Researcher: The binder covers a helical surface near the C-terminal end of a mitochondrial pentatricopeptide repeat protein from Sesamum.

The target sequence is: MLFPAASKLASTYISYSKLLSQLSLTKSINQGLQIHAHLIKLRLSHDPKHRNHLINLYSKCKVFSDARKLIEECHEPDLVSWSSLISGYAQNGLGEEALLAFREMHVLGVKCNEFTFPSVLKACSNTKNFMLGTQVHGIIMVTGFESDVFVANTLVICKVWSFCRLEEVV

The starting binder is: DDDDSSSSKRLEPKSANLTRDGNILTISIKFVNSKGETADLEIKLEYEGGKVKSKKTDFSGNLSVRVVRKLTDLFVEAFQ

The predicted pose of the binder on its target:
Amino acid sequence: MLFPAASKLASTYISYSKLLSQLSLTKSINQGLQIHAHLIKLRLSHDPKHRNHLINLYSKCKVFSDARKLIEECHEPDLVSWSSLISGYAQNGLGEEALLAFREMHVLGVKCNEFTFPSVLKACSNTKNFMLGTQVHGIIMVTGFESDVFVANTLVICKVWSFCRLEEVV
Amino acid sequence: DDDDSSSSKRLEPKSANLTRDGNILTISIKFVNSKGETADLEIKLEYEGGKVKSKKTDFSGNLSVRVVRKLTDLFVEAFQ
């Protein structure tokens, strides 16, 4: 059963973060828009927890313009916000947009983690940006993230792809 | 079984897995060509004192010894 009016359901919960997480899983954009409007009325739309969940919701729903707007309006977008956007772009064949978002994240000093590196590596591979892929590989090794299983597996497959393509060029 | 007269015979990496068991790092890579033919590469790196003590490479399918050697060296460098 879908929610009644999203604003009424939100008023009965103690956590908007839980509600937004549920809406992200079901990709319920209309209820998400209602919660967003409700948060604006309550002057809670700038709360980092709610903003991060809204960015994730919009990214999962492929409404990247709204996700992008929230990040651009944010004074200090955090890793979760950037990871949600980058992952959304990478999963939807928007690798160049994912790489642009990664570069912005890097310029702002926001450090990648085990959720960000696989998305960026896949975007590098899909766009054949092997120079950036090499730079990301170096960051992974310096930061020790090569010990994370998902990062390591993605790193290996992307490194093999880079090797295979460079051998063909040479 | 070795026919490289067309580009459809070229093996491309399909999947990879990295596992660690004690002082042994195992890198497994599966390749496939456009005909669905597969090749597998397994590289085991044994460490002692934080340094690669030995390496063992097993492969099957139409992988050249040159490629296997270069990939082995690549991963020794990458994970040392």

Modeller: All structures and binding effects here are computed estimates that await experimental confirmation. The binder has 80 residues, so higher numbers belong to the target.

Researcher: Take arginine in place of Glu12, phenylalanine in place of Leu18 and lysine in place of Leu71. Is that mutant a stronger binder or a weaker one?

Modeller: Far weaker in prediction, with no reliable pose. The original residues meet the target's Trp161, Ala152 and Val156, and Phe163, respectively. A charge at the nonpolar Phe163 contact may be costly, but the substitutions aren't separated.

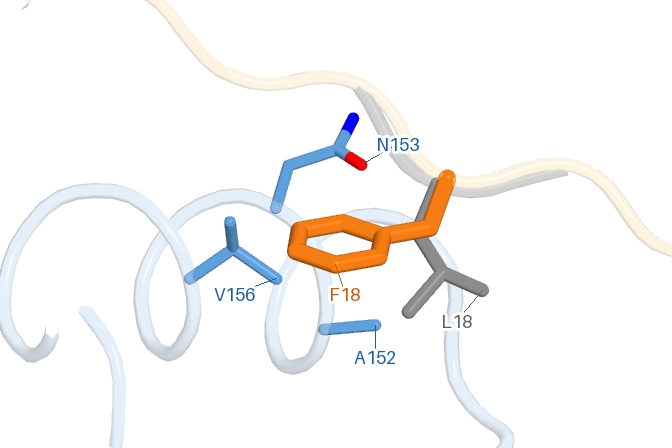
Phenylalanine in place of Leu18 near Ala152, Asn153 and Val156, with the old side chain gray, the new orange and the target blue. In every panel, a dashed line is a polar contact in that particular model; the text counts only contacts that most of the models share.

Researcher: Suppose we put methionine in place of Leu71 and tyrosine in place of Phe79. An upgrade?

Modeller: Yes, a predicted upgrade, and now the best design so far. Met71 keeps Phe163 and adds Val160, perhaps through its flexibility. Tyr79 trades packing against Val156 for light contact with His137, Leu155 and Val156, while the binder's Ile27 picks up Val156.

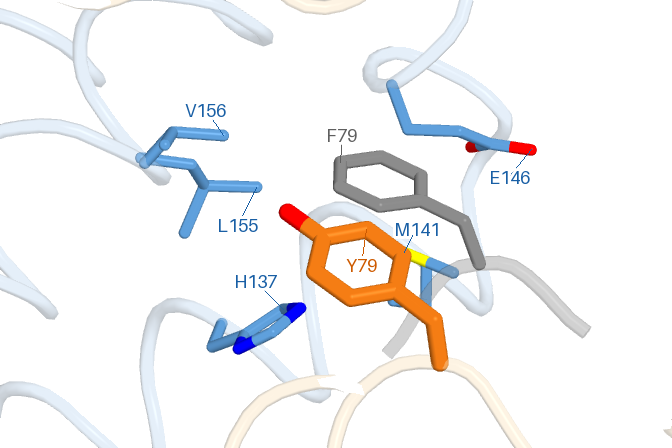
Tyrosine in place of Phe79, with His137, Met141, Leu155 and Val156.

Researcher: Is binding impaired by serine in place of Ala16 and tryptophan in place of Lys70?

Modeller: Yes, severely, the prediction says, and docking becomes uncertain. Ala16 sits against Val156 and Ile157, where a hydroxyl may be unwelcome. Lys70 lies against Phe163 and forms a salt bridge with Glu167, which tryptophan cannot do.

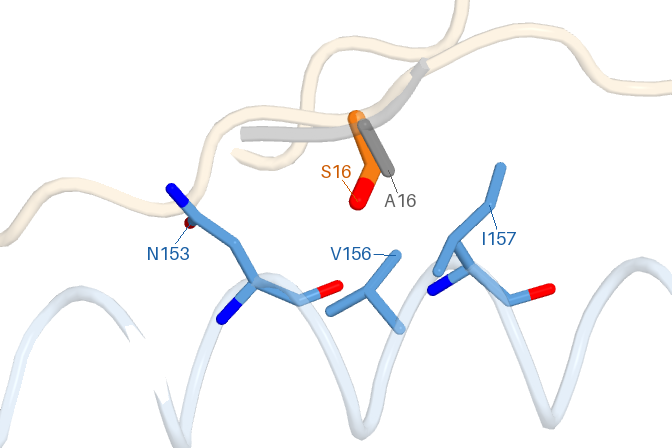
Serine in place of Ala16, with Asn153, Val156 and Ile157.

Researcher: What would you expect from threonine in place of Ser60 and glutamate in place of Leu74?

Modeller: Expect weaker binding. Position 60 makes no lasting contact either way. Leu74, in the binder's second helix, rests against Lys159 and Phe163, whereas glutamate only grazes them. The nearby positive charge apparently doesn't compensate for lost nonpolar packing.

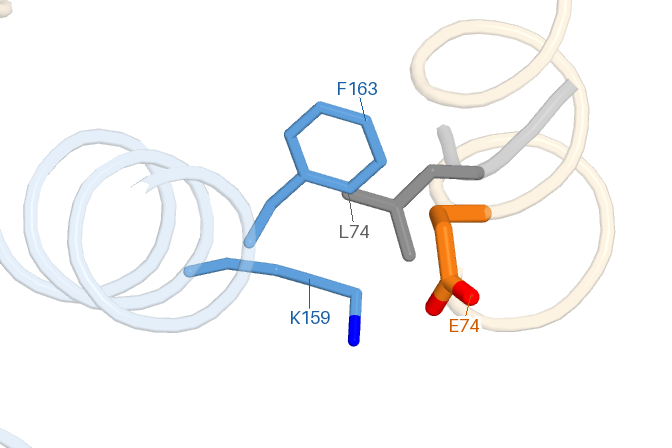
Glutamate in place of Leu74, with Lys159 and Phe163.

Researcher: Tell me what leucine in place of Arg20 and alanine in place of Lys70 do to affinity.

Modeller: They lower predicted affinity sharply, leaving no dependable pose. Arg20 only brushes Glu146, so I suspect the loss of Lys70, since alanine offers neither its reach to Phe163 nor its charge for Glu167.

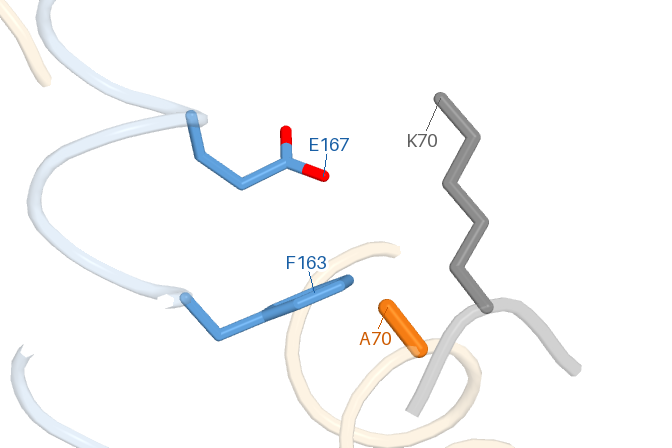
Alanine in place of Lys70, with Phe163 and Glu167.

Researcher: So if I introduce arginine in place of Leu11, methionine in place of Asn62 and tyrosine in place of Phe75, does binding go down?

Modeller: Yes, computed binding drops steeply, and the placement is unresolved. Loop residue Leu11 contacts Val170, which Asn62 just skims. Phe75 lies against Val156, Lys159 and Val160, where an added hydroxyl might be buried without a partner.

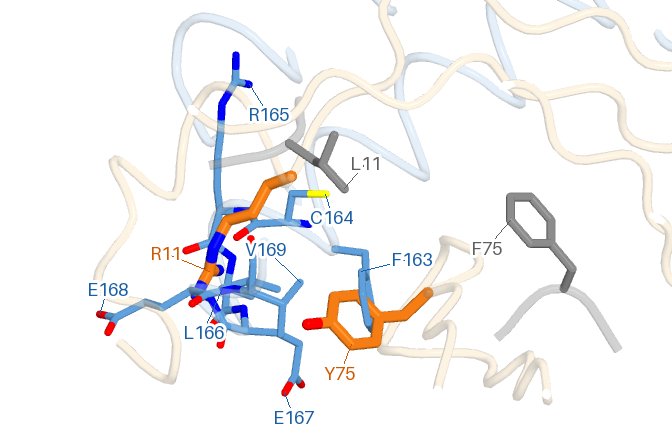
Tyrosine in place of Phe75 and arginine in place of Leu11, with the target stretch from Phe163 to Val169.

Researcher: Stronger or weaker with tryptophan in place of Ile29 and leucine in place of Tyr79?

Modeller: Much weaker in the model, with no trustworthy pose. Ile29, on the second strand, meets Val160, and tryptophan could crowd that spot. Leucine also removes the ring beside His137 and Leu155. Either could matter.

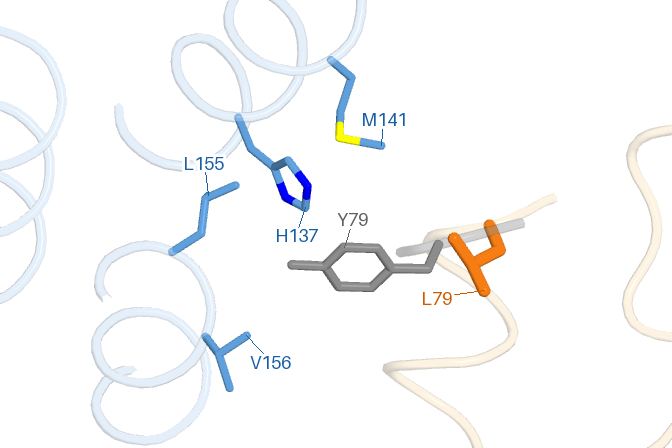
Leucine in place of Tyr79, with His137, Met141, Leu155 and Val156.

Researcher: Would tyrosine in place of Glu12, lysine in place of Asn17 and lysine in place of Arg66 be an upgrade?

Modeller: More of a wash, by prediction, so we don't keep them. Tyrosine leans on Trp161 as glutamate does, position 17 still grazes Asn153, and position 66 loses only faint contacts with Glu167 and Val169.

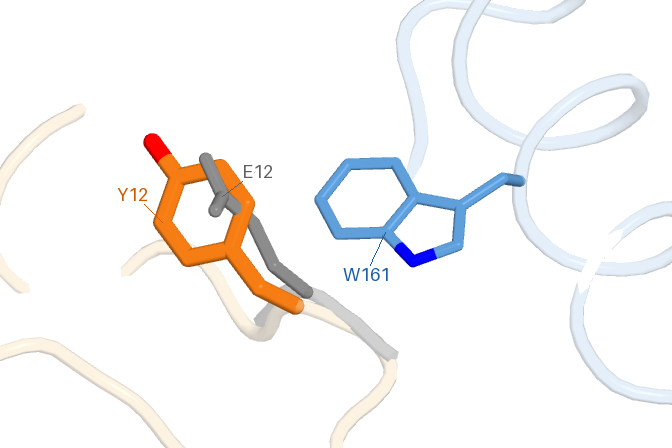
Tyrosine in place of Glu12, with Trp161.

Researcher: Do valine in place of Arg10, lysine in place of Ala16 and alanine in place of Tyr79 impair binding?

Modeller: Yes, predicted binding is greatly impaired, and no clear pose emerges. Arg10 only skims Glu168 and Val169. Likelier causes are a long, charged chain where Ala16 fits against Val156 and Ile157, or the missing ring at 79.

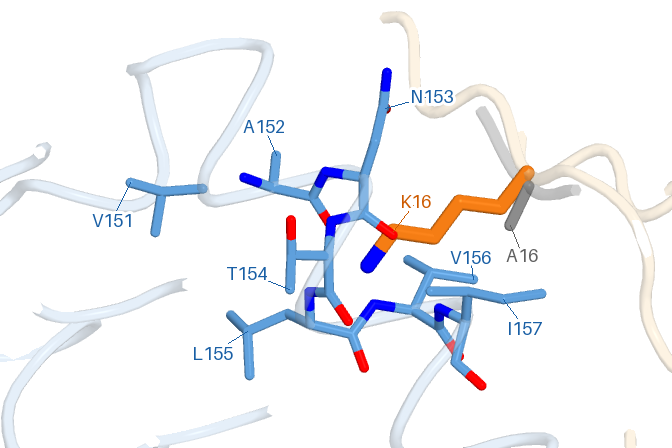
Lysine in place of Ala16, with the target stretch from Val151 to Ile157.

Researcher: What should I expect from tyrosine in place of Leu18 and tyrosine in place of Leu74?

Modeller: Expect stronger binding; this becomes the best design so far. Tyr18 retains leucine's contacts with Ala152 and Val156 and its backbone hydrogen bond to Asn153. Tyr74 keeps Lys159 and Phe163, reaches Leu166 and hydrogen-bonds to Ser162, so a ring with a polar tip seems to suit that site.

Ala16 also gains a backbone bond to Asn153, and Tyr79 settles against Met141, while Leu11 loses Val170, Pro13 loses Cys164 and Met71 loses Val160. The two tyrosines' contributions can't be separated.

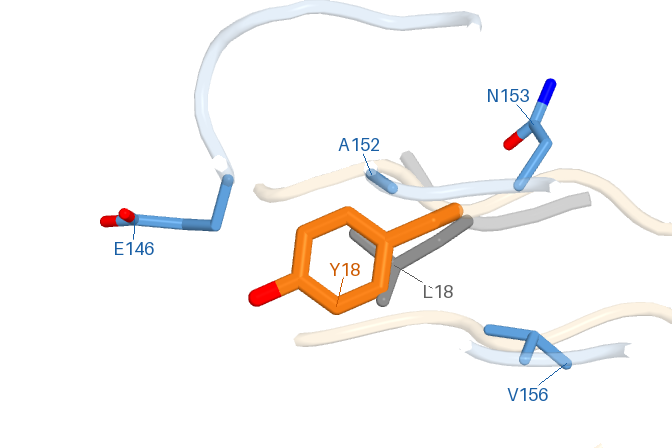
Tyrosine in place of Leu18, with Glu146, Ala152, Asn153 and Val156.

Researcher: What do histidine in place of Arg10 and leucine in place of Met71 do to affinity?

Modeller: They leave predicted affinity about unchanged, so Met71 and Arg10 stay. Histidine gives up a marginal contact with Glu168, and leucine covers Phe163 as methionine does. That hints that Tyr79 mattered more in the earlier paired gain.

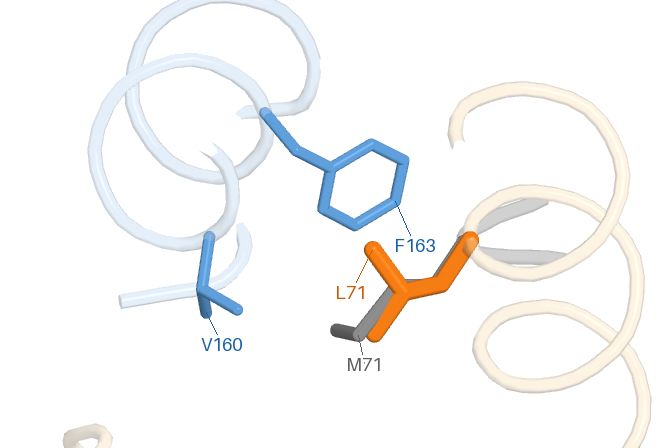
Leucine in place of Met71, with Val160 and Phe163.

Researcher: If I introduce methionine in place of Ile29 and glycine in place of Tyr79, does binding go down?

Modeller: Yes, modelled binding falls a long way, with no settled pose. Ile29 now meets Val156 and Val160, and methionine may fit them less snugly. Glycine has nothing to replace Tyr79's packing against His137 and Met141, and could loosen the helix.

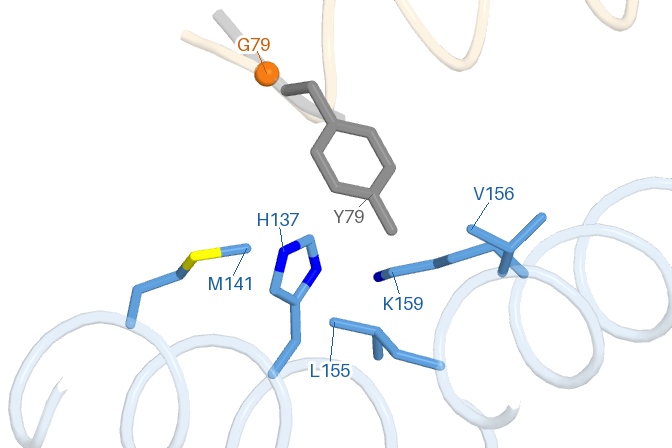
Glycine in place of Tyr79, with His137, Met141, Leu155, Val156 and Lys159.

Researcher: Stronger or weaker with aspartate in place of Ser5 and arginine in place of Lys9?

Modeller: Neither; predicted binding is equivalent, and we leave them out. These positions, in the first helix and following loop, make no sustained target contact before or after.

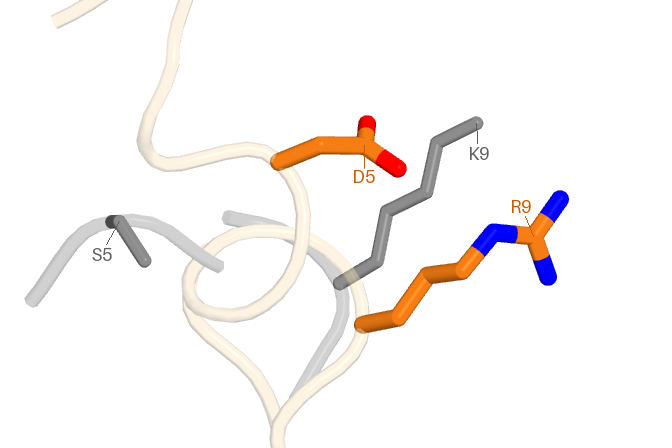
Aspartate in place of Ser5 and arginine in place of Lys9, with no target residue close enough to draw.

Researcher: Suppose we use tyrosine in place of Asp3, leucine in place of Pro13 and tyrosine in place of Met71. An upgrade?

Modeller: No, a large predicted downgrade, with the docking in doubt. Asp3 lies off the interface. Pro13's compact ring nestles against Val160 and Trp161, which leucine may not reproduce, and tyrosine could be too bulky where Met71 meets Phe163.

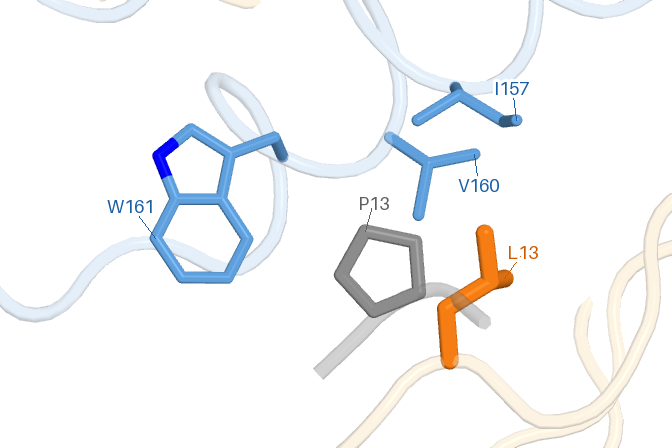
Leucine in place of Pro13, with Ile157, Val160 and Trp161.

Researcher: Is binding impaired by leucine in place of Ser8, lysine in place of Leu11 and isoleucine in place of Val67?

Modeller: No, the prediction has it enhanced, making this the best design so far. Neither loop position holds a contact before or after. Val67 brushes Phe163, the larger isoleucine also brushes Glu167, and Pro13 regains Ile157. These small shifts don't clearly explain the gain.

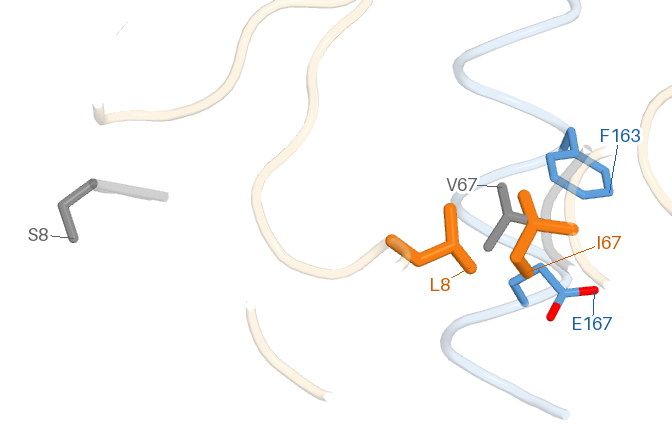
Isoleucine in place of Val67 and leucine in place of Ser8, with Phe163 and Glu167.

Researcher: What would you expect from arginine in place of Lys9, glutamine in place of Asn17 and arginine in place of Tyr18?

Modeller: Expect far weaker binding, with no credible pose. Arg9 is tolerated in an earlier mutant, and Asn17 only grazes Asn153. That points to Tyr18, which lies against Glu146, Ala152 and Val156; arginine may suit the nonpolar pair poorly despite the nearby acid.

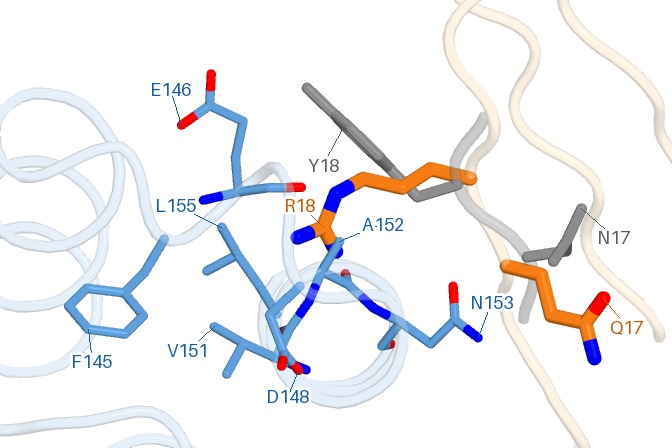
Arginine in place of Tyr18 and glutamine in place of Asn17, with Glu146, Ala152, Asn153 and neighboring target residues.

Researcher: Which design comes out best overall?

Modeller: The one carrying Leu8, Lys11, Tyr18, Ile67, Met71, Tyr74 and Tyr79. It is predicted to bind far better than the start, with a confidently modelled interface.

Its sequence is: DDDDSSSLKRKEPKSANYTRDGNILTISIKFVNSKGETADLEIKLEYEGGKVKSKKTDFSGNLSVRIVRKMTDYFVEAYQ

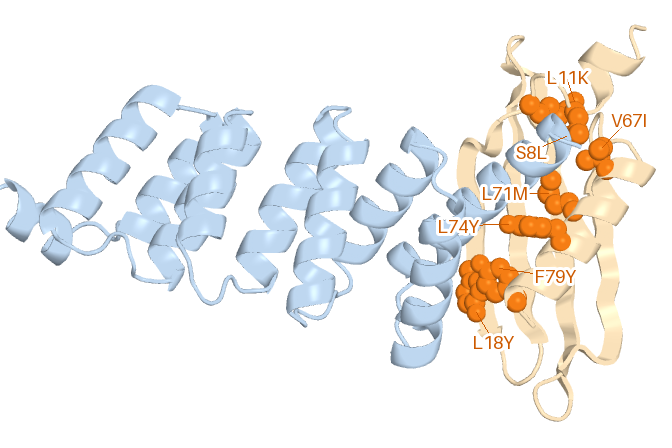
The final complex, with the target pale blue, the binder pale orange and side chains differing from the start as orange spheres.

Researcher: What does this target want from a binder?

Modeller: The predictions favor nonpolar cover for the target's Val156, Ile157, Val160, Trp161 and Phe163. The binder's strands supply compact Pro13 and Ala16, branched Ile27 and Ile29, and aromatic Tyr18 and Phe31, with backbone hydrogen bonds from positions 16 and 18 to Asn153.

On the helix, they favor methionine or leucine at 71, phenylalanine at 75, tyrosine at 74 to reach Ser162, and tyrosine at 79 against His137, Met141 and Leu155. Positive Lys70 and Arg66 pair with Glu167.

They argue against charges at 16, 18, 71 or 74, reshaping 13 or 29, adding a hydroxyl at 16 or 75, and losing Lys70 or the ring at 79. Those cautions are inferences, since each comes from mutants with several substitutions.